# Tuning a nanobody against a bacterial plasmid stabilization protein

Target, a bacterial plasmid stabilization system protein: MDYKIIWSPEALEDIDAIGEYIARDSAFYAESTVNKIYETPQSLIHFPKSGRVVPEIGDAAIRELYVFQYRLIYEIKGKEIYILTVIHGKRLLDKDQI

Starting binder, a nanobody: QVQLQESGGGLVQAGGSLRLSCAASGRRFSLIATGWFRQAPGKEREFVAAIRRIGGSTYDADSVKGRFAISRDNAKNTVYLQMNSLKPEDTAVYYCAATYKGPSNYGESEFEYWGQGTQVTVSS

Predicted structure:
Amino acid sequence: MDYKIIWSPEALEDIDAIGEYIARDSAFYAESTVNKIYETPQSLIHFPKSGRVVPEIGDAAIRELYVFQYRLIYEIKGKEIYILTVIHGKRLLDKDQI
Amino acid sequence: QVQLQESGGGLVQAGGSLRLSCAASGRRFSLIATGWFRQAPGKEREFVAAIRRIGGSTYDADSVKGRFAISRDNAKNTVYLQMNSLKPEDTAVYYCAATYKGPSNYGESEFEYWGQGTQVTVSS
């Protein structure tokens, strides 16, 4: 059973902010990091529940994968996986953000 | 906003090669697909090739398969269209196009941002 990955506008803004921040020091690392953020959730197409339930939320449909120091937050909705936001690993997800 | 700048067009003899470049600025890290369209005089704009950020997969129109190759230089944040074995029928204005969405059929309506275009002229 294959799911479809959908990137929210907020997650895309997060990726731009991450990429531009890193690019101030290294264009190479900015591209590598951004590509890894895009690549990591591809496994969810086959294994949608492989991410950890976001502990501060506690909703089985709202899960996370770690990519370097970032938390990639996603929601399972039917056969679609919505990438909701990408936040630094030290940040707690605010329920109002989702 | 994304801005796209094409370069590398010009006049070339049939059988020759050109490499087109498309540099993106602005919100460039969120672009999921970048590609090329072309419009010959008196014809509708047609898809040429596209490359996705995820997996680096490429798609080519049948009319250019084996002759054109799309690629990305991550360090330069630039997408290239290598055009080999050029024919007079390849003469067109070539447009770079990009989207935040995952295009399903690579129709021009799925691309949100467009460059100004660069002229490629292939003489016999």
């Amino acid at each position: 059973m294959d799911y479809k990955i959908i990137w929210s506008p907020e997650a895309l803004e997060d990726i731009d902010a991450i990429g531009e921040y890193i690019a101030r020091d290294s264009a190479f690392y900015a591209e590598s990091t951004v590509n890894k953020i895009y690549e990591t959730p591809q496994s969810l197409i086959h294994f949608p529940k492989s991410g950890r339930v976001v502990p501060e939320i506690g909703d089985a449909a709202i899960r996370e994968l770690y990519v370097f120091q970032y938390r990639l937050i996603y929601e399972i909705k039917g056969k679609e996986i919505y990438i909701l936001t990408v936040i630094h690993g030290k940040r707690l997800l605010d329920k109002d953000q989702i | 906003q994304v801005q796209l700048q094409e370069s590398g067009g010009g006049l070339v003899q049939a059988g020759g090669s050109l490499r087109l470049s498309c540099a993106a600025s602005g919100r460039r890290f969120s672009l999921i697909a970048t590609g090329w369209f072309r419009q010959a005089p008196g014809k509708e704009r047609e898809f040429v090739a596209a490359i996705r950020r995820i997996g680096g997969s490429t798609y080519d129109a049948d009319s250019v398969k084996g002759r054109f190759a799309i690629s990305r230089d991550n360090a330069k944040n630039t997408v290239y269209l290598q055009m080999n074995s050029l024919k007079p029928e390849d003469t067109a204005v070539y447009y770079c196009a990009a989207t935040y969405k995952g295009p399903s059929n690579y129709g021009e309506s799925e691309f949100e941002y467009w460059g100004q275009g660069t002229q490629v002229t292939v003489s016999s």

The target site is mostly helical. It combines acidic residues (E13, D16, E20, E31), small or nonpolar ones (L12, I15, G19, A23, A30, V34), aromatic F28 and Y38, and polar N35 and Q42. A strand contributes W7. The starting binder meets the target mainly through its CDR1 and CDR2 loops.

All structures and binding outcomes here are computed, not measured. Numbering is sequential along each chain and follows no antibody scheme. Each mutant is compared with its parent, the best design so far.

## F29Y + I54D

Binder F29 in CDR1 lies against target D16, G19, E20, A30, E31 and V34. I54 in CDR2 touches target Y38. How would you describe the impact on binding?

Result: Positive, the model predicts, and this becomes the parent. Y29 trades target E31 for I15, while D54 hydrogen-bonds to target W7. Either the ring's fit or the new bond could explain the gain.

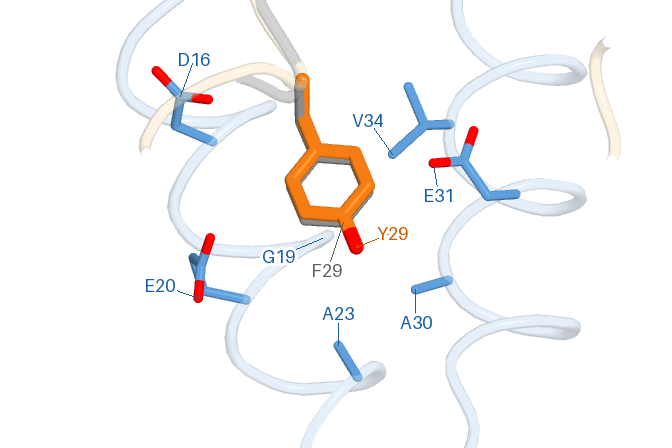
F29Y near target D16, G19 and V34, with the old side chain gray, the new orange and target residues blue. Throughout, dashed lines are the polar contacts of just the one model drawn; the text follows the consensus of the predictions, so the two can differ.

## Y29F + A33V + D54V + G55D

Binder Y29 and D54 hold those contacts, A33 has no stable partner, and G55 grazes target Y38 and Q42. Does affinity stay intact?

Result: No, predicted affinity drops. F29 loses target I15, and V54 moves from target W7 to Y38 and E39. Valine's side chain cannot hydrogen-bond, which may contribute.

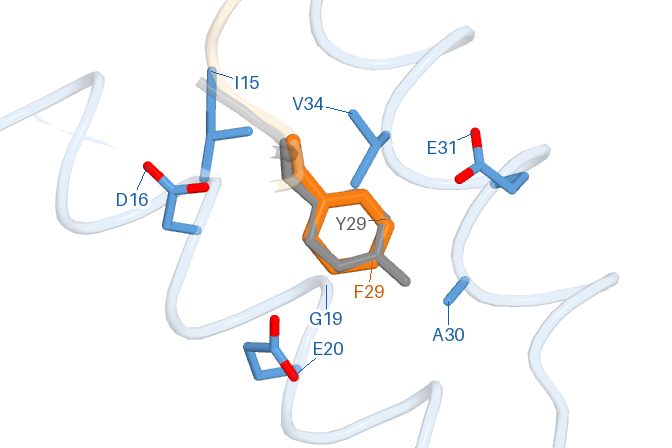
Y29F near target I15, D16 and V34.

## Y29D + Y100V

Binder Y29 covers the target patch around G19, while Y100 in CDR3 brushes target L12. Gain, loss or no real change?

Result: A large predicted loss, with no reliable pose. Aspartate removes the ring and would put negative charge near target D16 and E20, a plausible cause.

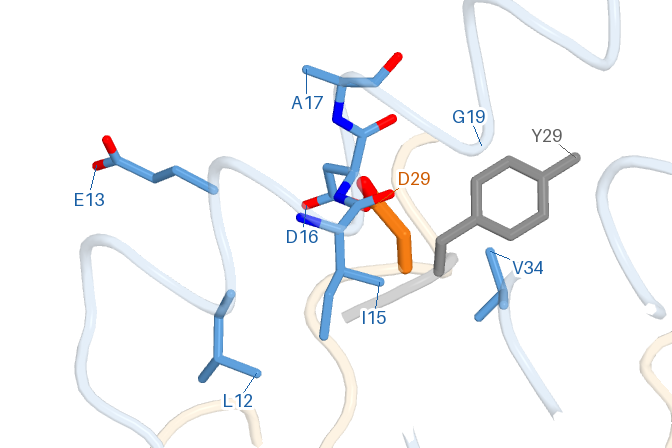
Y29D overlaid on the parent's pose, near target I15, D16 and G19.

## Y29W + D54Y

Binder Y29 rests on the target's helices, and D54 bonds to target W7. Should you expect bigger rings to boost binding?

Result: No, expect a decline. The model cannot settle on a pose, so crowding by the larger side chains is only a guess.

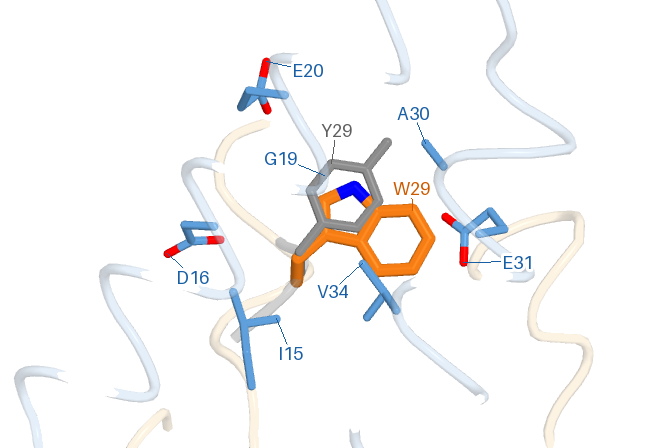
Y29W overlaid on the parent's pose, near target G19, A30 and V34.

## L31I + G55P

Binder L31 and G55 both skim target Y38, and G55 also skims Q42. What impact would you predict?

Result: Negligible, most likely, so the parent stays. I31 remains marginal and P55 has no stable contact. Gains and losses elsewhere may cancel.

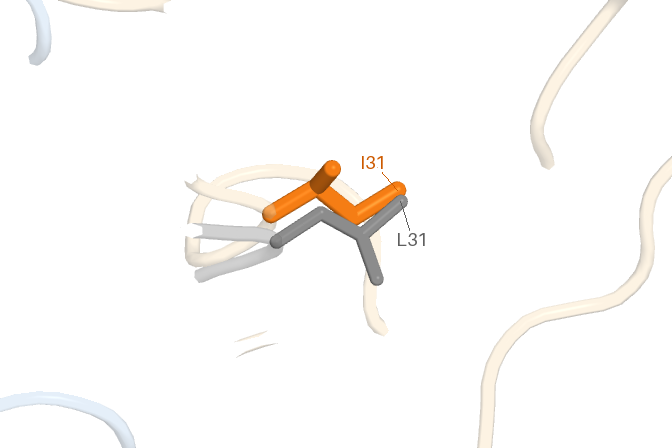
L31I, with no target residue close enough to draw.

## G55D + E112D

Binder G55 lies at the edge of target Y38 and Q42, while E112 in CDR3 has no stable partner. Is affinity unchanged?

Result: No, predicted affinity rises, and both substitutions carry forward. D55 only grazes target Q42, but backbone hydrogen bonds appear from binder D54 to target Q42 and binder N74 to target N35. The benefit may be indirect.

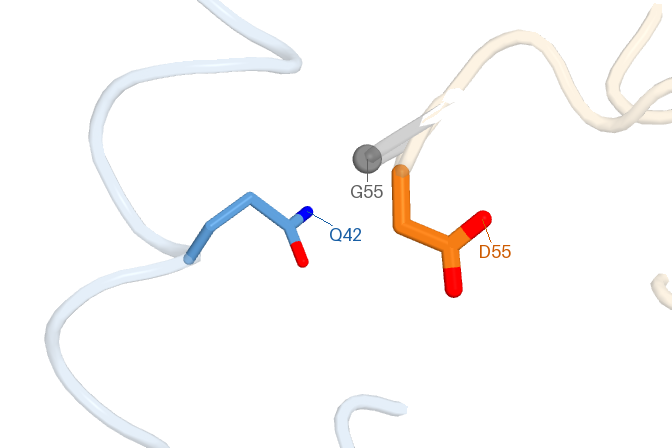
G55D beside target Q42.

## G26L + R28L

In CDR1, G26 brushes target E20 and R28 forms a salt bridge with it. Say we make both leucine: gain, loss or neither?

Result: A large computed loss. Neither leucine engages the target firmly, and binder R27 switches its salt bridge from target D16 to E31. Nonpolar side chains may suit this acidic edge poorly.

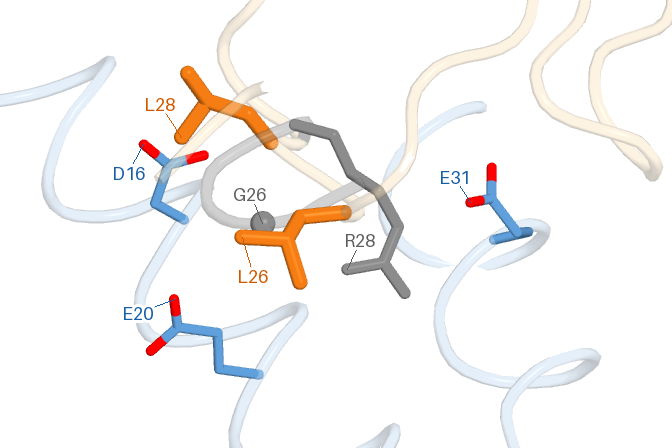
R28L + G26L with target D16, E20 and E31.

## S30D + D54T

Binder S30 in CDR1 touches target L12 and hydrogen-bonds to D16. Binder D54 contacts target W7, Y38 and Q42. Is a boost likely?

Result: No, expect a steep decline. D30 sits against target D16, where like charges probably repel. T54 also loses target W7.

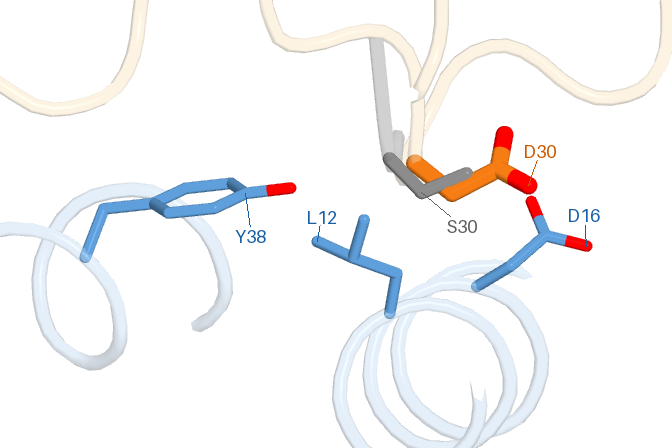
S30D near target L12, D16 and Y38.

## L31E + Y100H

Binder L31 lightly touches target Y38, and Y100 grazes target L12 and D16. How would you describe the effect?

Result: Strongly negative, by prediction. Both new residues remain peripheral, and binder N74 loses its bond to target N35. The contacts do not explain so large a drop.

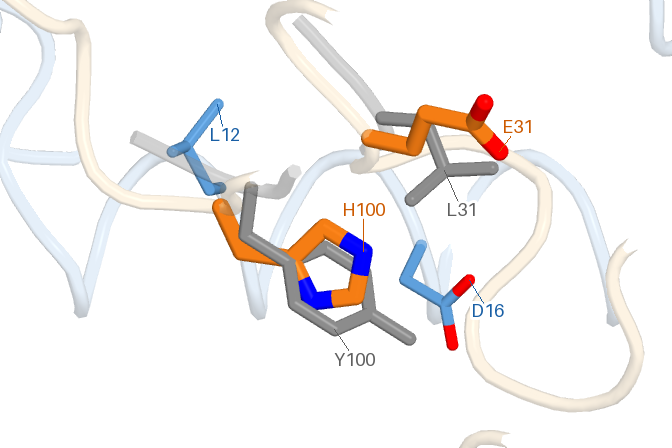
Y100H + L31E near target L12 and D16.

## R28H + S104D

Binder R28 pairs with target E20, while S104 in CDR3 makes no lasting contact. Does affinity hold steady?

Result: No, modelled affinity increases, giving a new parent. H28 hydrogen-bonds to target E31, and binder Y29 packs against target D16. The E20 salt bridge seems dispensable, perhaps because another polar contact replaces it.

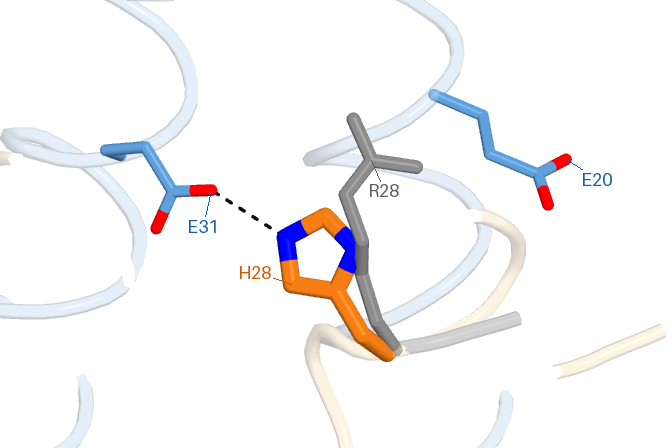
R28H with target E20 and E31.

## Y29F + D55E

Binder Y29 covers its patch and makes backbone hydrogen bonds to target D16 and Y38. D55 grazes target Q42. Gain, loss or no real change?

Result: A large predicted loss. F29 keeps much of the packing but loses the Y38 bond. E55 has no stable contact, and binder D54 loses target W7 and its Q42 bond. Both loops may be seated less well.

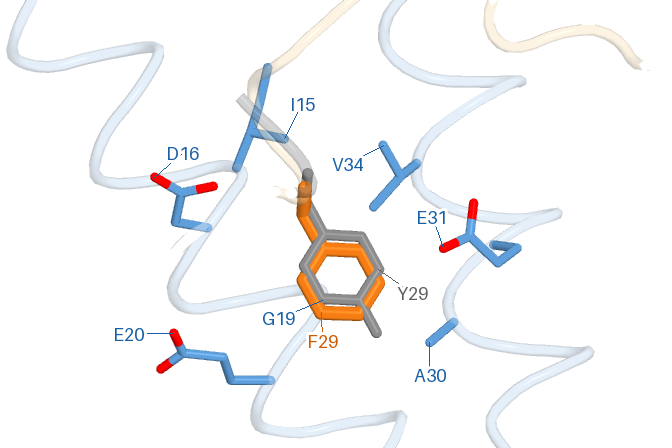
Y29F among target I15, G19, E20 and V34.

## L31V + R53Y

Binder L31 skims target Y38. R53 in CDR2 has three target partners: a salt bridge with E31, a hydrogen bond to N35 and packing against Y38. Should binding improve?

Result: No, expect a sharp decline. No dependable pose emerges. Losing arginine's charge and reach is a likely cause, though L31V may contribute.

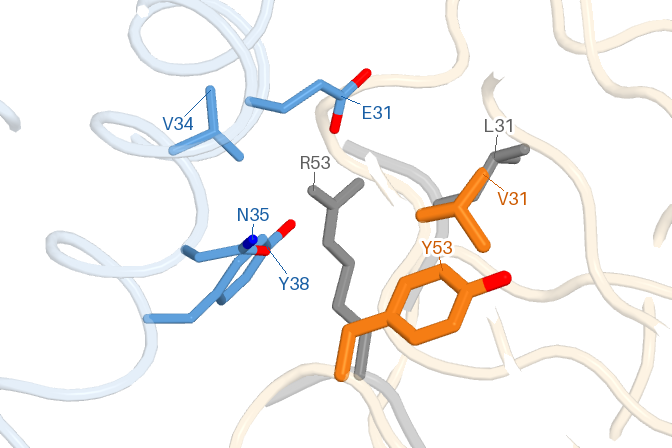
R53Y + L31V with target E31, N35 and Y38.

## S30R + D54E

Binder S30 bonds to target D16, and D54 rests against target W7 and Y38. What impact do longer side chains have?

Result: Strongly negative, the model suggests. R30 gains salt bridges with target E13 and D16, but E54 loses target W7 and binder I32 loses target L12. The new charge pairs may not repay the disturbed packing.

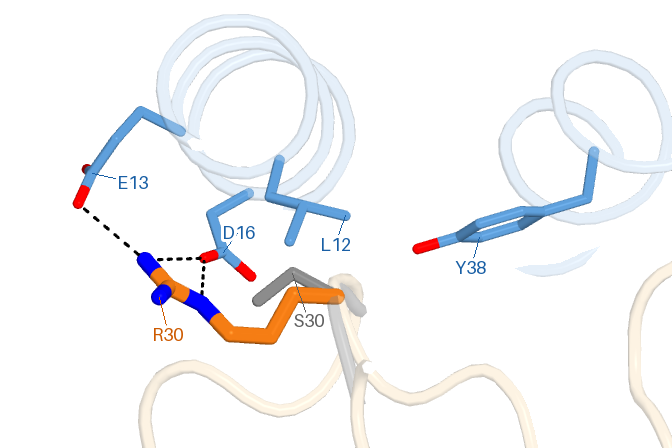
S30R near target L12, E13 and D16.

## H28Y + Y29F

Binder H28 bonds to target E31, while Y29 spans the target patch that includes I15 and V34. Is affinity preserved?

Result: No, predicted affinity falls steeply. Y28 merely grazes target D16, and F29 loses target I15 and the backbone bond to Y38. Every return to F29 has fared worse, suggesting that tyrosine's hydroxyl helps, although no mutant isolates it.

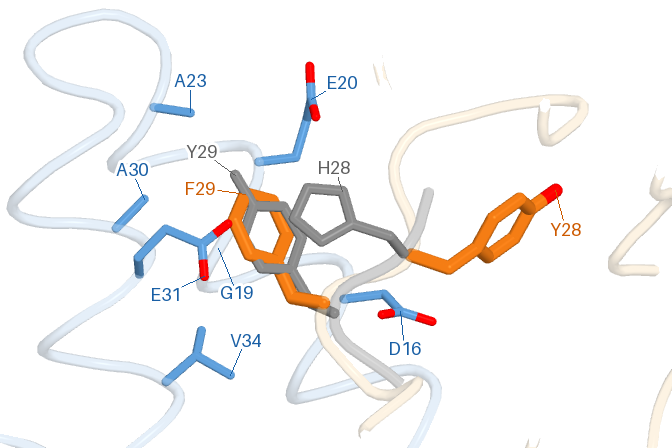
Y29F + H28Y near target D16, E20 and E31.

## I32L + G102R + N105G + Y106F

Binder I32 in CDR1 touches target L12 and Y38. The other three, in CDR3, have no stable partners. Gain, loss or neither?

Result: A predicted gain, and all four carry forward. L32 keeps both contacts. In the binder framework, R72 gains a hydrogen bond to target N35 and A75 meets target F28, although binder R53 loses its salt bridge. A wider footprint may help, but no single substitution can take the credit.

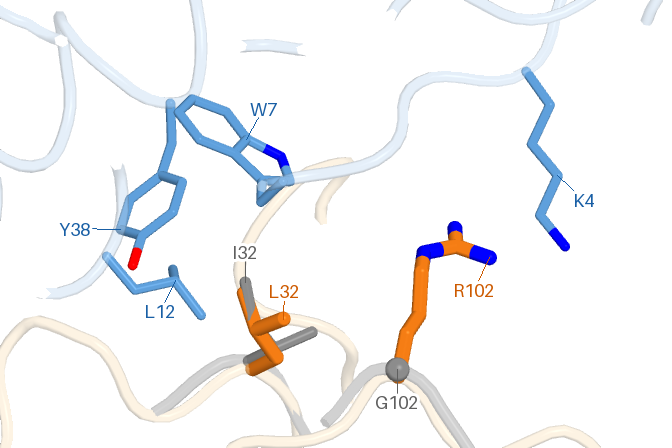
I32L + G102R with target W7, L12 and Y38.

## S30W + R53D

Binder S30 contacts target L12 and D16, while R53 contacts target N35 and Y38. Would you expect a boost?

Result: No, expect a large decline, with no trustworthy pose. Tryptophan may crowd the serine's space, and aspartate may repel target E31.

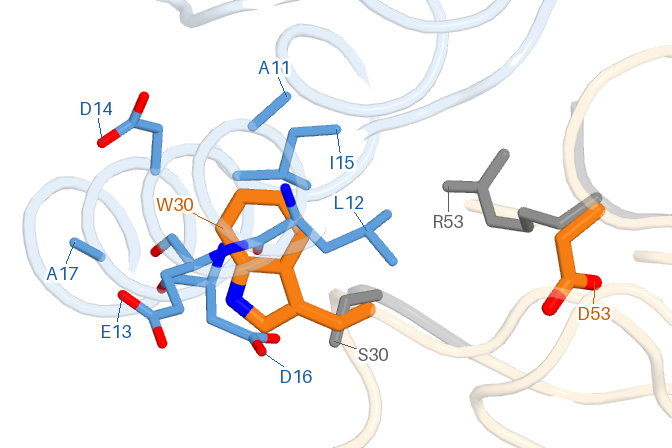
S30W + R53D overlaid on the parent's pose, near target L12, E13 and D16.

## Y29Q + S30R

Binder Y29 lies over target G19 and V34, and both Y29 and S30 bond to target D16. How would you rate the impact?

Result: Strongly negative, by prediction. The pose is uncertain, but losing the ring and enlarging its neighbor could each unseat CDR1.

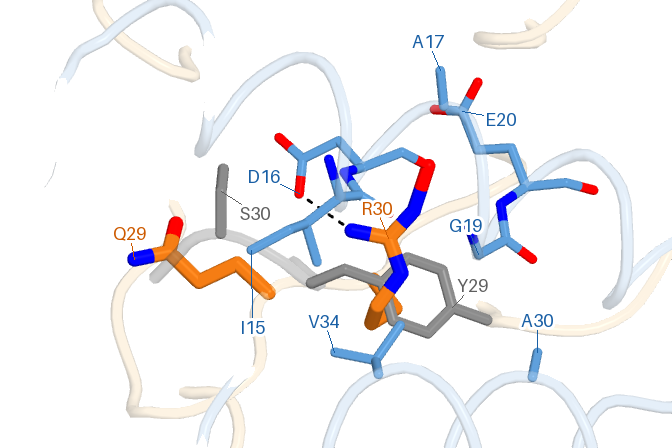
Y29Q + S30R near target I15, D16 and V34.

## R27Y + S30M

Binder R27 in CDR1 forms a salt bridge with target D16, which S30 also bonds to. Does affinity stay intact?

Result: No, computed affinity drops sharply, and the binder cannot be placed reliably. Removing two side-chain partners of target D16 is a plausible reason.

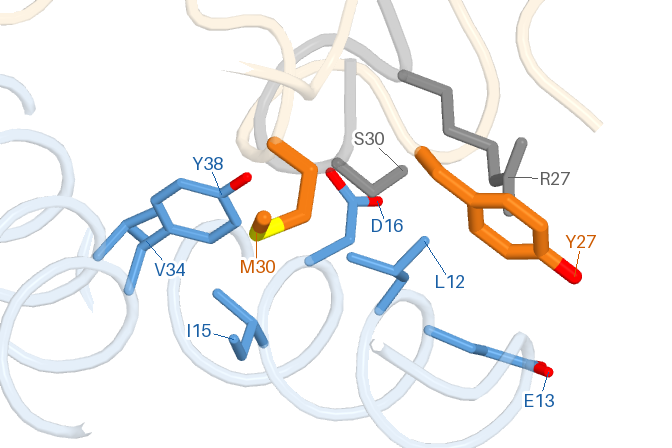
S30M + R27Y near target L12, E13 and D16.

## S30D + Y100N

Binder S30 touches target L12 and D16, while Y100 just brushes L12. Gain, loss or no real change?

Result: A large predicted loss, without a clear pose. Both S30D mutants fare badly, consistent with repulsion from target D16, though each carries a second substitution.

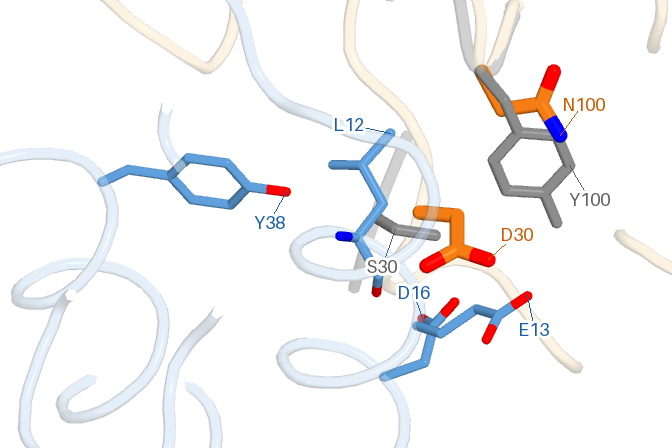
S30D + Y100N overlaid on the parent's pose, near target L12, D16 and Y38.

## The final design and what the target favors

The best design carries R28H + F29Y + I32L + I54D + G55D + G102R + S104D + N105G + Y106F + E112D. It is predicted to bind far better than the start, with a confidently modelled interface.

Final sequence: QVQLQESGGGLVQAGGSLRLSCAASGRHYSLLATGWFRQAPGKEREFVAAIRRDDGSTYDADSVKGRFAISRDNAKNTVYLQMNSLKPEDTAVYYCAATYKRPDGFGESEFDYWGQGTQVTVSS

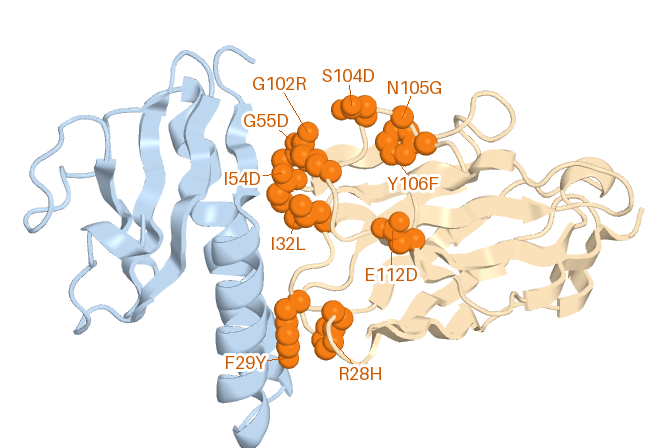
The final complex, with the target pale blue, the binder pale orange and changed side chains as orange spheres.

The predictions favor an interface carried by binder CDR1: a positive R27 facing target D16, tyrosine at 29 over the target's I15, G19 and V34 patch, a small hydrogen-bonding S30 beside target D16, and an aliphatic residue at 32 against target L12 and Y38. At binder position 28, the better designs have histidine.

In CDR2, they favor a long, hydrogen-bonding R53 at target N35 and Y38, and a short, polar D54 by target W7, Y38 and Q42. Binder framework residues R72, N74 and A75 extend the interface to target E31, N35 and F28.

Substitutions always came in groups, so individual preferences remain inferences. With that caution, the predictions argue against replacing binder Y29 or R53, putting bulk or negative charge at 30, or placing leucines at 26 and 28. Even lightly engaged Y100 deserves care, since every mutant replacing it is predicted to bind much worse.